How does an antibody grip a helical surface where greasy side chains sit among acids and bases? It has to cover the nonpolar patches without burying an unpaired charge or pushing like charges together. That is the problem posed by this target, a lysozyme inhibitor LprI family protein from Xanthomonadaceae, or possibly one domain of it.

Target sequence: MEANNRDAAVLRPDYQACIAASGGVTPVMQDCIEAEAEFQAGRLASVYAKLLALLSAGNRAALESEQSAWMREKDAACAWNADEEGQGQRLEGNECALQMTASRADTLEKRLQSP

Starting antibody Fv: VH: EVQLQQSGPELEKPGASVKISCMASGYTFTDYNMNWVKQSNGKSLEWIGNIYPGSGNTRYNQKFKDKATLTVDKSSSTAYMQLKSLTSEDSAVYYCARSPPWFGFLGPMDYWGQGTSVTVSS VL: DIVMTQSPATLSVTPGDRVSLSCRASQSVSTVLHWYQQKSHESPRLLIKYASISDIPSRFSGSGSGSDFTLSINSVEPEDVGVYYCQNTLYSPSTFGSGTKLEIK

In silico complex, binder last:
């Protein structure tokens, strides 16, 4: 039962364990983020492919356009938007992209399950 | 409509470097990943990596990360791949191919360049 | 890396035959698998995306999910001669099968 964990329960426990074990070491934290990002992007790709198979040609084109727009939004929101350049900002940008990817996968999964 | 025009054949010596170009037209260059694929012996296809021109972000197959460097020139809508320290194992046809940009994933490669033959003489 | 295994390596057929080409992934790739055709001296061409989707109705159709995929040609014609490749794009690095060569007898 995850009733109290709205919007926050999109990442795997393995990710949080990886971050906790990193000891704050930036290269290790980047590895943790990369591993979870690969999982969530695979999840997003899988649900996106399932939606495409259910849609008509016109609705497929709309979803493809929607996905392109979402990607531009993610790049804008997550790229160096703290007005600083460095490893800290890159780490934050990568975490931002991870969170947006997991959230997008959740959104498309709900659309796949919505009668 | 969508076209990917690659540079011509290369004949090089072992140890040299080569830079292959791929000029895109007919679409917004910064909206799609540009992938590079190696074809050995006229059959085997291997994904080398890609670059997203909108951000400059690259992703490499670890097999090629010390061999290939991917760059773009947004002003000319041209992608480049540099291969360094050439050996006879690098003799192949190299393709550029675009795909939708799903953040470290590839979409299907819907348009391909005509290929660039690289021959490394020993 | 995910290994994509295609069979048979070579398929010799008569025009008009219905044929099936197999692609098997070493682990599940969901439906994130694509099929390409490469004719002699040409670059590959996308035929089927996401296991079963084609932009143009054609003699080619795709099916499968998980680790087993099929490309079907409902009536082979001489211009179909070439090599057919499957590709997974679910996981990095993206990987291709070794190809099935289609020949006409």
């Amino acid at each position: 039962m995850e009733a109290n964990n709205r919007d926050a329960a999109v990442l795997r426990p393995d990710y949080q364990a990886c971050i906790a074990a990193s000891g704050g070491v930036t290269p290790v934290m980047q590895d943790c983020i990369e591993a979870e990002a690969e999982f969530q992007a695979g999840r997003l790709a899988s649900v996106y492919a399932k939606l495409l198979a259910l849609l008509s040609a016109g609705n497929r084109a709309a979803l493809e356009s929607e996905q392109s727009a979402w990607m531009r939004e993610k790049d804008a929101a997550c790229a160096w938007n703290a007005d600083e350049e460095g490893q800290g900002q890159r780490l934050e940008g990568n975490e931002c992209a991870l969170q947006m990817t997991a959230s997008r996968a959740d959104t498309l999964e709900k659309r796949l399950q919505s009668p | 409509e969508v076209q990917l025009q690659q540079s011509g054949p290369e004949l090089e010596k072992p140890g040299a470097s080569v830079k292959i170009s791929c000029m895109a037209s007919g679409y917004t260059f910064t909206d799609y990943n540009m992938n590079w694929v190696k074809q050995s012996n006229g059959k085997s296809l291997e994904w080398i990596g890609n670059i997203y021109p909108g951000s400059g972000n690259t992703r490499y197959n670890q097999k090629f990360k010390d061999k290939a460097t991917l760059t773009v020139d947004k002003s000319s809508s041209t992608a480049y791949m540099q291969l360094k320290s050439l050996t006879s194992e690098d003799s192949a046809v190299y393709y550029c191919a675009r795909s939708p940009p799903w953040f470290g994933f590839l979409g299907p490669m819907d348009y391909w360049g005509q290929g660039t033959s690289v021959t490394v003489s020993s | 890396d995910i290994v994509m295994t295609q069979s048979p390596a070579t398929l010799s057929v008569t025009p008009g035959d219905r044929v099936s080409l197999s692609c098997r992934a070493s682990q599940s790739v969901s439906t994130v698998l694509h099929w390409y055709q490469q004719k002699s001296h040409e670059s590959p061409r996308l035929l089927i995306k996401y296991a079963s989707i084609s932009d143009i109705p054609s003699r080619f159709s795709g099916s499968g999910s998980g680790s087993d995929f099929t490309l079907s040609i409902n009536s082979v014609e001489p211009e179909d001669v070439g090599v057919y490749y499957c590709q997974n794009t679910l996981y990095s690095p993206s990987t291709f099968g070794s190809g099935t060569k289609l020949e006409i007898k």

Every structure and binding outcome here comes from computation, with no experiment behind it. Numbering runs sequentially along each chain rather than following an antibody scheme. Binder residues are marked heavy or light.

## Candidate 1: Neighbours in CDR-H3

Does heavy Pro101Val/Trp102Asn outperform the starting design at binding?

Result: No, it is predicted to underperform.

Heavy Trp102 rests against target Tyr48 and Gln67, which the smaller asparagine only grazes. Valine keeps proline's contact with target Met71. Losing the broad indole ring is the likelier cause, though the edits are not separated. Neither is kept.

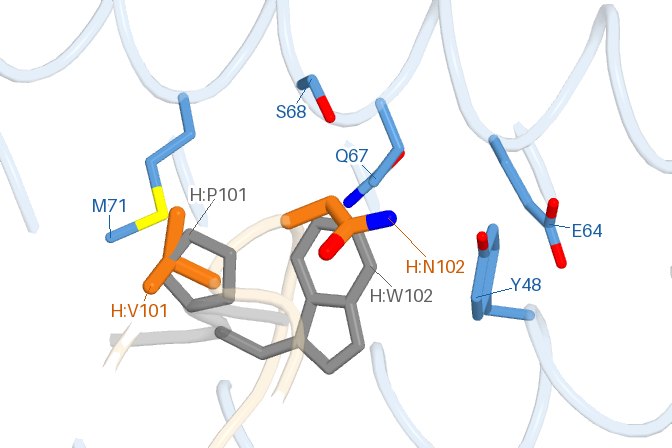
Heavy Pro101Val/Trp102Asn near target Tyr48, Gln67 and Met71, with the old binder overlaid on the new pose, old side chains gray, new ones orange and target residues blue. Dashes in these pictures mark polar contacts in a single prediction; a bond that most other predictions lack is treated as absent in the text.

## Candidate 2: An acid and a ring

Gain, loss or no change from heavy Pro101Asp/light Ser30Tyr?

Result: A large predicted loss.

Originally, heavy Pro101 meets target Met71, and light Ser30 in CDR-L1 hydrogen-bonds to target Ser46. The variant cannot be placed reliably on the target, so contacts cannot explain the loss. The starting design stays.

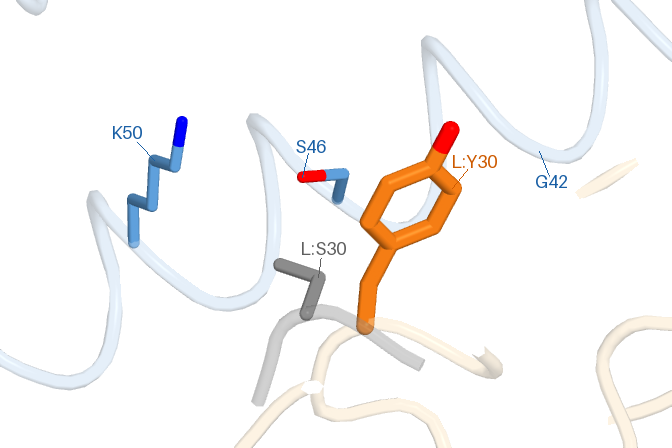
Light Ser30Tyr with target Gly42, Ser46 and Lys50.

## Candidate 3: Small polar side chains

Which direction does binding move with heavy Gly54Ser/light Ser30Asp?

Result: Upward, as modelled.

Light Asp30 retains serine's hydrogen bond to target Ser46. In CDR-H2, heavy Ser54 brushes target Asp75, where glycine had no consistent contact, and heavy Tyr52 now touches and hydrogen-bonds to that acid. This bond may explain the gain, but neither edit can claim it alone. Both carry forward.

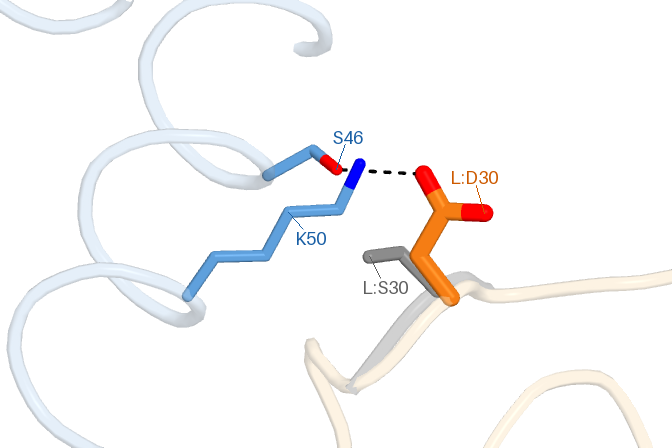
Light Ser30Asp beside target Ser46 and Lys50.

## Candidate 4: Glycine in CDR-H3

Does heavy Pro101Gly sacrifice binding strength?

Result: No, predicted strength improves.

Glycine only skims target Met71 and Lys74, and heavy Tyr52 loses Met71. Elsewhere, however, heavy Asn57 gains a hydrogen bond to target Asn94, heavy Arg59 reaches target Glu38, and heavy Trp102 reaches target Leu44. Removing proline's rigid ring plausibly lets the loop settle differently. The edit joins the best design so far.

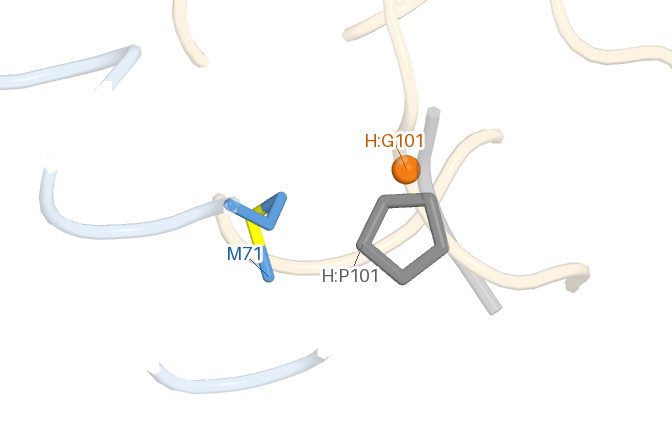
Heavy Pro101Gly beside target Met71.

## Candidate 5: From phenyl to hydroxyl

Judge heavy Phe103Ser: does binding drop?

Result: No, it holds about steady in the prediction.

In the best design so far, this CDR-H3 ring lies against target Ile33, Ala37, Asn94, Ala97 and Leu98. Serine makes no lasting contact, and the salt bridge from light Lys49 to target Glu64 also goes. New contacts may compensate: heavy Ser54 hydrogen-bonds to target Asp75, and heavy Phe105 meets target Ala41. Phenylalanine stays.

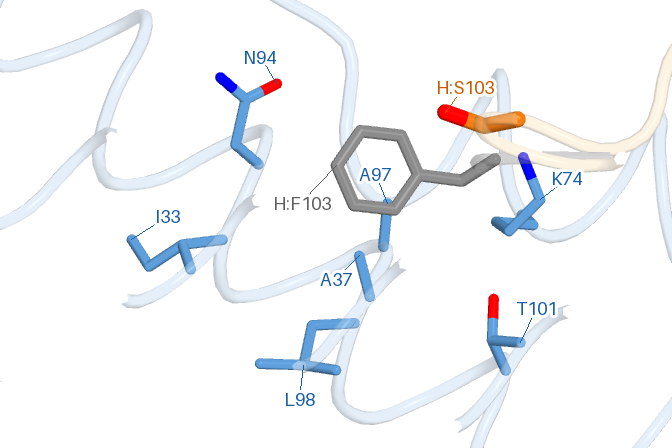
Heavy Phe103Ser with target Ile33, Ala37, Asn94, Ala97 and Leu98.

## Candidate 6: Two edits in CDR-L1

At a best estimate, does light Asp30Ser/Val32Leu strengthen, weaken or preserve binding?

Result: It weakens binding, by this computed estimate.

Light Ser30 loses aspartate's hydrogen bond to target Ser46. Light Leu32 keeps valine's contact with target Ala45 but also lets go of Ser46. Serine made that hydrogen bond in the starting design, so the longer leucine may be displacing the loop. Both edits are dropped.

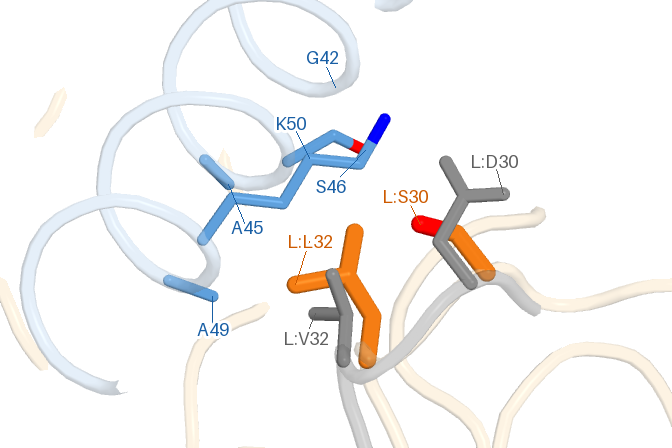
Light Asp30Ser/Val32Leu near target Ala45, Ser46 and Lys50.

## Candidate 7: Either side of the tryptophan

Does heavy Gly101Asp/Phe103Ile outperform the best design so far?

Result: No, its predicted binding is weaker.

Heavy Asp101 sits more firmly on target Met71 than glycine does, but brings negative charge near target Asp75. Heavy Ile103 contacts target Tyr48 instead of phenylalanine's patch, and the contacts gained with glycine disappear. Repulsion and loop rearrangement could both contribute. Neither edit stays.

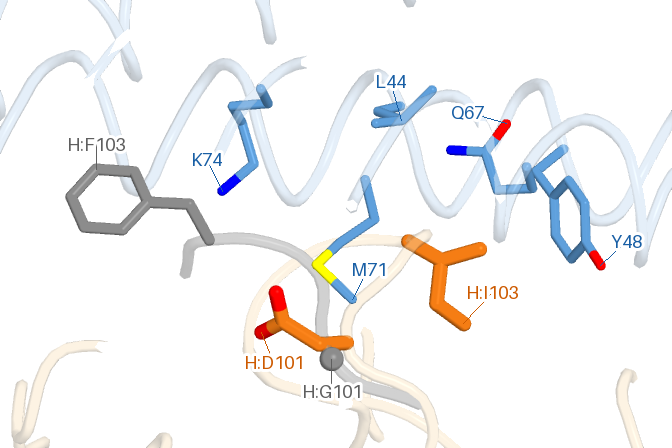
Heavy Gly101Asp/Phe103Ile near target Tyr48, Met71 and Lys74, with the old binder overlaid on the new pose.

## Candidate 8: Histidine and alanine

Gain, loss or no change from heavy Ser54His/Trp102Ala?

Result: A large loss in computed binding.

Heavy Trp102 spans target Leu44, Ala45, Tyr48, Gln67 and Trp70, whereas alanine merely brushes target Lys74 and Asp75. Heavy His54 meets target Ala79 in place of serine's faint contact with Asp75. A methyl group cannot cover what an indole does, which probably matters most, although histidine may contribute. Both are discarded.

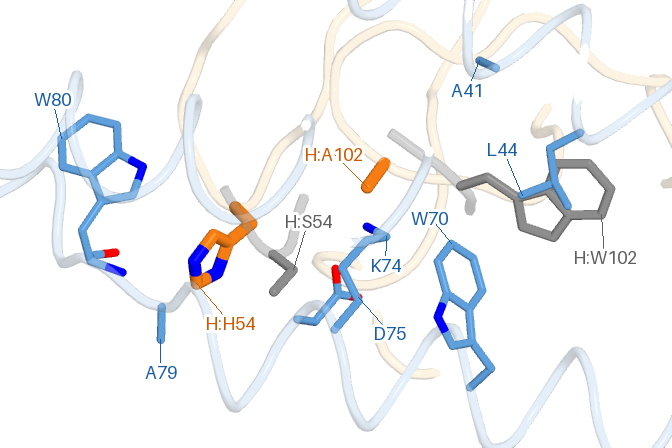
Heavy Ser54His/Trp102Ala with target Leu44, Trp70, Asp75 and Ala79.

## Candidate 9: CDR-H1 and CDR-H2

Which way does binding move with heavy Thr30Leu/Ser54Asp?

Result: Sharply downward, as predicted.

Both original hydroxyl-bearing residues lightly touch target Asp75. Heavy Leu30 has no regular partner, while heavy Asp54 puts a second carboxylate near that acid. Charge repulsion is a reasonable inference, though this pair does not isolate it. Neither edit is retained.

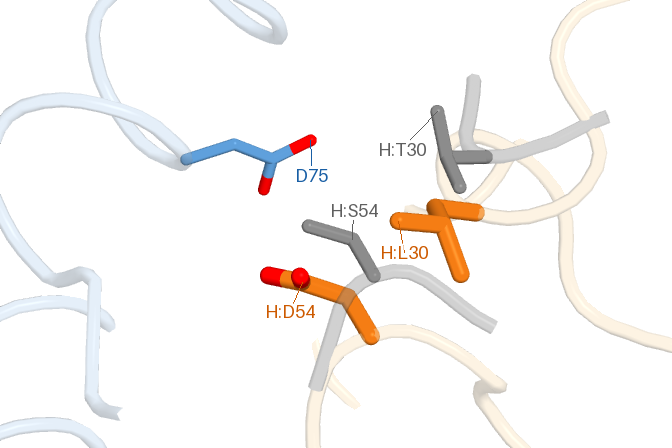
Heavy Thr30Leu/Ser54Asp around target Asp75.

## Candidate 10: Arginine and valine

Does heavy Ser54Arg/light Ile53Val sacrifice binding strength?

Result: Yes, modelled strength falls.

Heavy Arg54 turns a glancing contact with target Asp75 into a salt bridge. In CDR-L2, light Val53 keeps isoleucine's contacts with target Leu52 and Arg60, while heavy Phe105 loses target Ala45. These contacts do not clearly explain the decline, and a new salt bridge evidently guarantees nothing. Both edits are set aside.

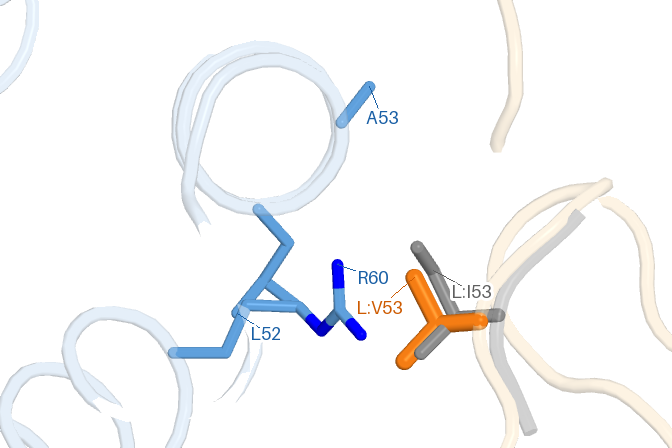
Light Ile53Val near target Leu52, Ala53 and Arg60.

## Candidate 11: Serine and proline

Judge heavy Gly101Ser/light Thr31Pro: does binding drop?

Result: Yes, it is expected to drop.

Light Pro31 presses against target Ser46, Ala49 and Lys50, where threonine only skimmed the last two. Heavy Ser101 still just grazes target Met71. Yet heavy Asn57, Arg59 and Phe103 lose target Asn94, Glu38 and Leu98, respectively. Both edits restrict the backbone, so either might shift the fit. Neither carries forward.

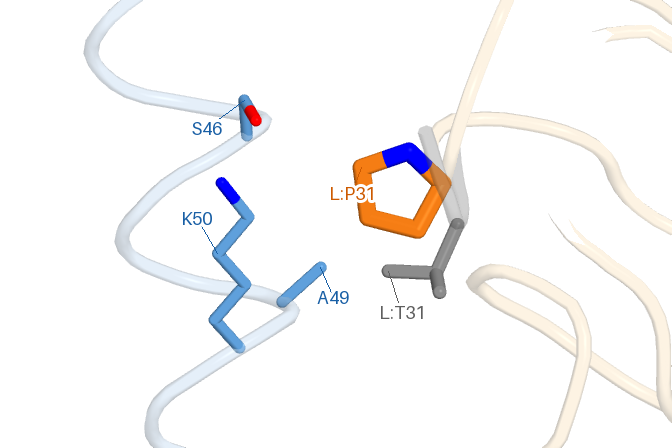
Light Thr31Pro with target Ser46, Ala49 and Lys50.

## Candidate 12: Two arginines

What is the best estimate for heavy Ser54Arg/Gly101Arg: stronger, weaker or preserved binding?

Result: Much weaker, by this prediction.

Heavy Arg101 lies on target Met71 but brings positive charge close to target Lys74. Heavy Arg54 finds no stable partner this time, and heavy Tyr52, Asn57 and Arg59 all lose contacts. Bulk and repulsion in glycine's place may be responsible. The best design so far is unchanged.

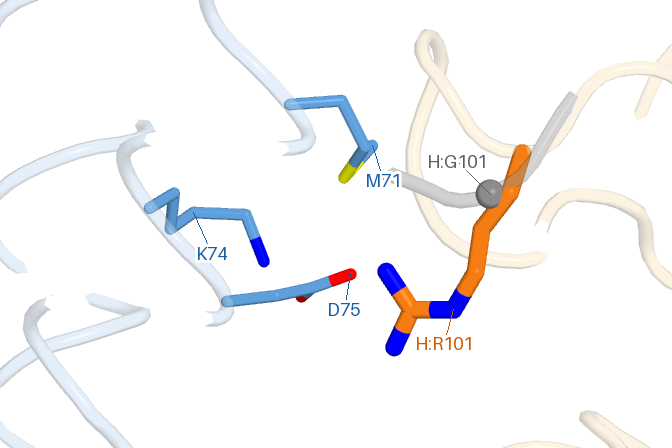
Heavy Gly101Arg near target Met71, Lys74 and Asp75.

## Candidate 13: Two tyrosines

Does heavy Tyr52His/light Tyr50Val outperform the best design so far?

Result: Yes, it is predicted to bind better.

Heavy His52 keeps tyrosine's hydrogen bond to target Asp75 and adds contact with target Met71. In CDR-L2, light Val50 retains target Ala49 but gives up Tyr48 and Leu52. Heavy Ser54 now hydrogen-bonds to target Asp75, and heavy Trp102 to target Tyr48, although the contacts gained in candidate 4 go. The smaller side chains may allow a closer fit around these bonds. Their contributions cannot be separated, and both are kept.

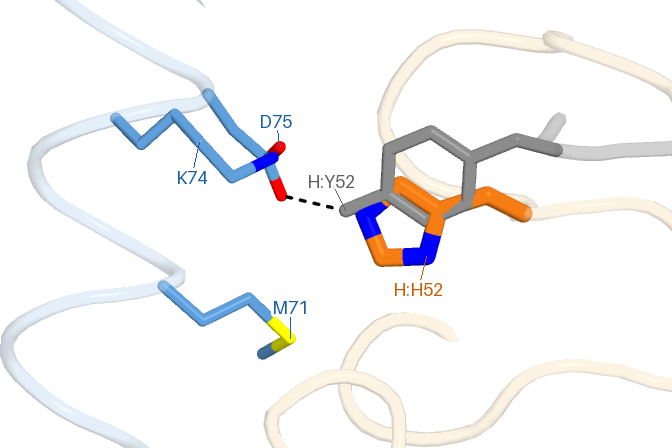
Heavy Tyr52His with target Met71, Lys74 and Asp75.

## Candidate 14: Larger light-chain residues

Gain, loss or no change from light Thr31Tyr/Ser52Ile?

Result: Essentially no predicted change.

Faint contacts become firmer: light Tyr31 covers target Ala49, Lys50 and Ala53, and light Ile52 also meets Ala53. Meanwhile, light Asp30 and Val32 lose packing around target Ala45 and Ser46. The variant appears to trade one patch for another and is not adopted.

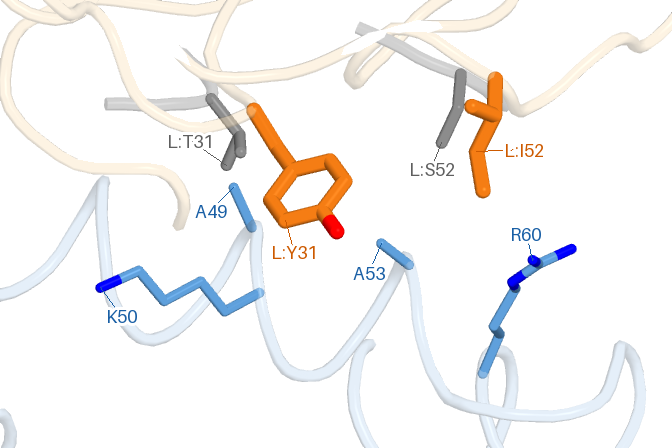
Light Thr31Tyr/Ser52Ile near target Ala49, Lys50, Ala53 and Arg60.

## The overall best design

Candidate 13 is the overall best, with predicted binding far better than the start. It carries heavy Tyr52His/Gly54Ser/Pro101Gly and light Ser30Asp/Tyr50Val.

Final sequence: VH: EVQLQQSGPELEKPGASVKISCMASGYTFTDYNMNWVKQSNGKSLEWIGNIHPSSGNTRYNQKFKDKATLTVDKSSSTAYMQLKSLTSEDSAVYYCARSPGWFGFLGPMDYWGQGTSVTVSS VL: DIVMTQSPATLSVTPGDRVSLSCRASQSVDTVLHWYQQKSHESPRLLIKVASISDIPSRFSGSGSGSDFTLSINSVEPEDVGVYYCQNTLYSPSTFGSGTKLEIK

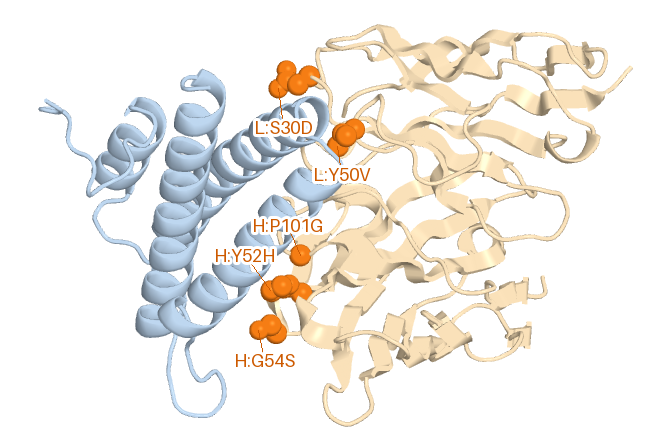
The whole final complex, with the target pale blue, the binder pale orange and side chains that differ from the start as orange spheres.

## What this target wants

The predictions favor a large aromatic at heavy 102. In the final model, this tryptophan contacts target Tyr48, Glu64, Gln67, Ser68 and Met71, and both candidates that replace it fare worse. Glycine is favored at heavy 101, the only improvement traced to a single edit. Heavy Phe103 looks more negotiable, since its partners vary between models and serine performs about as well.

Around target Asp75, the favored residues are modestly sized hydrogen-bond donors, heavy His52 and Ser54. Complementary charges sit elsewhere, with heavy Asp31 pairing with target Arg72, and heavy Arg59 with target Glu34 and Glu38. Heavy Phe105 and light Leu90 and Tyr91 add packing between target Ala37 and Gly42. These supporting positions are untested.

On the light chain, the models favor Asp30 hydrogen-bonding to target Ser46, with compact nonpolar Val32, Val50 and Ile53 following target Ala45, Ala49 and Leu52 along the helix.

The cautions rest on paired edits, but the predictions argue against acids near target Asp75, a bulky base near target Lys74, and shrinking heavy Trp102. Extra local contact is no sure gain either, because it often arrives with losses elsewhere in the interface.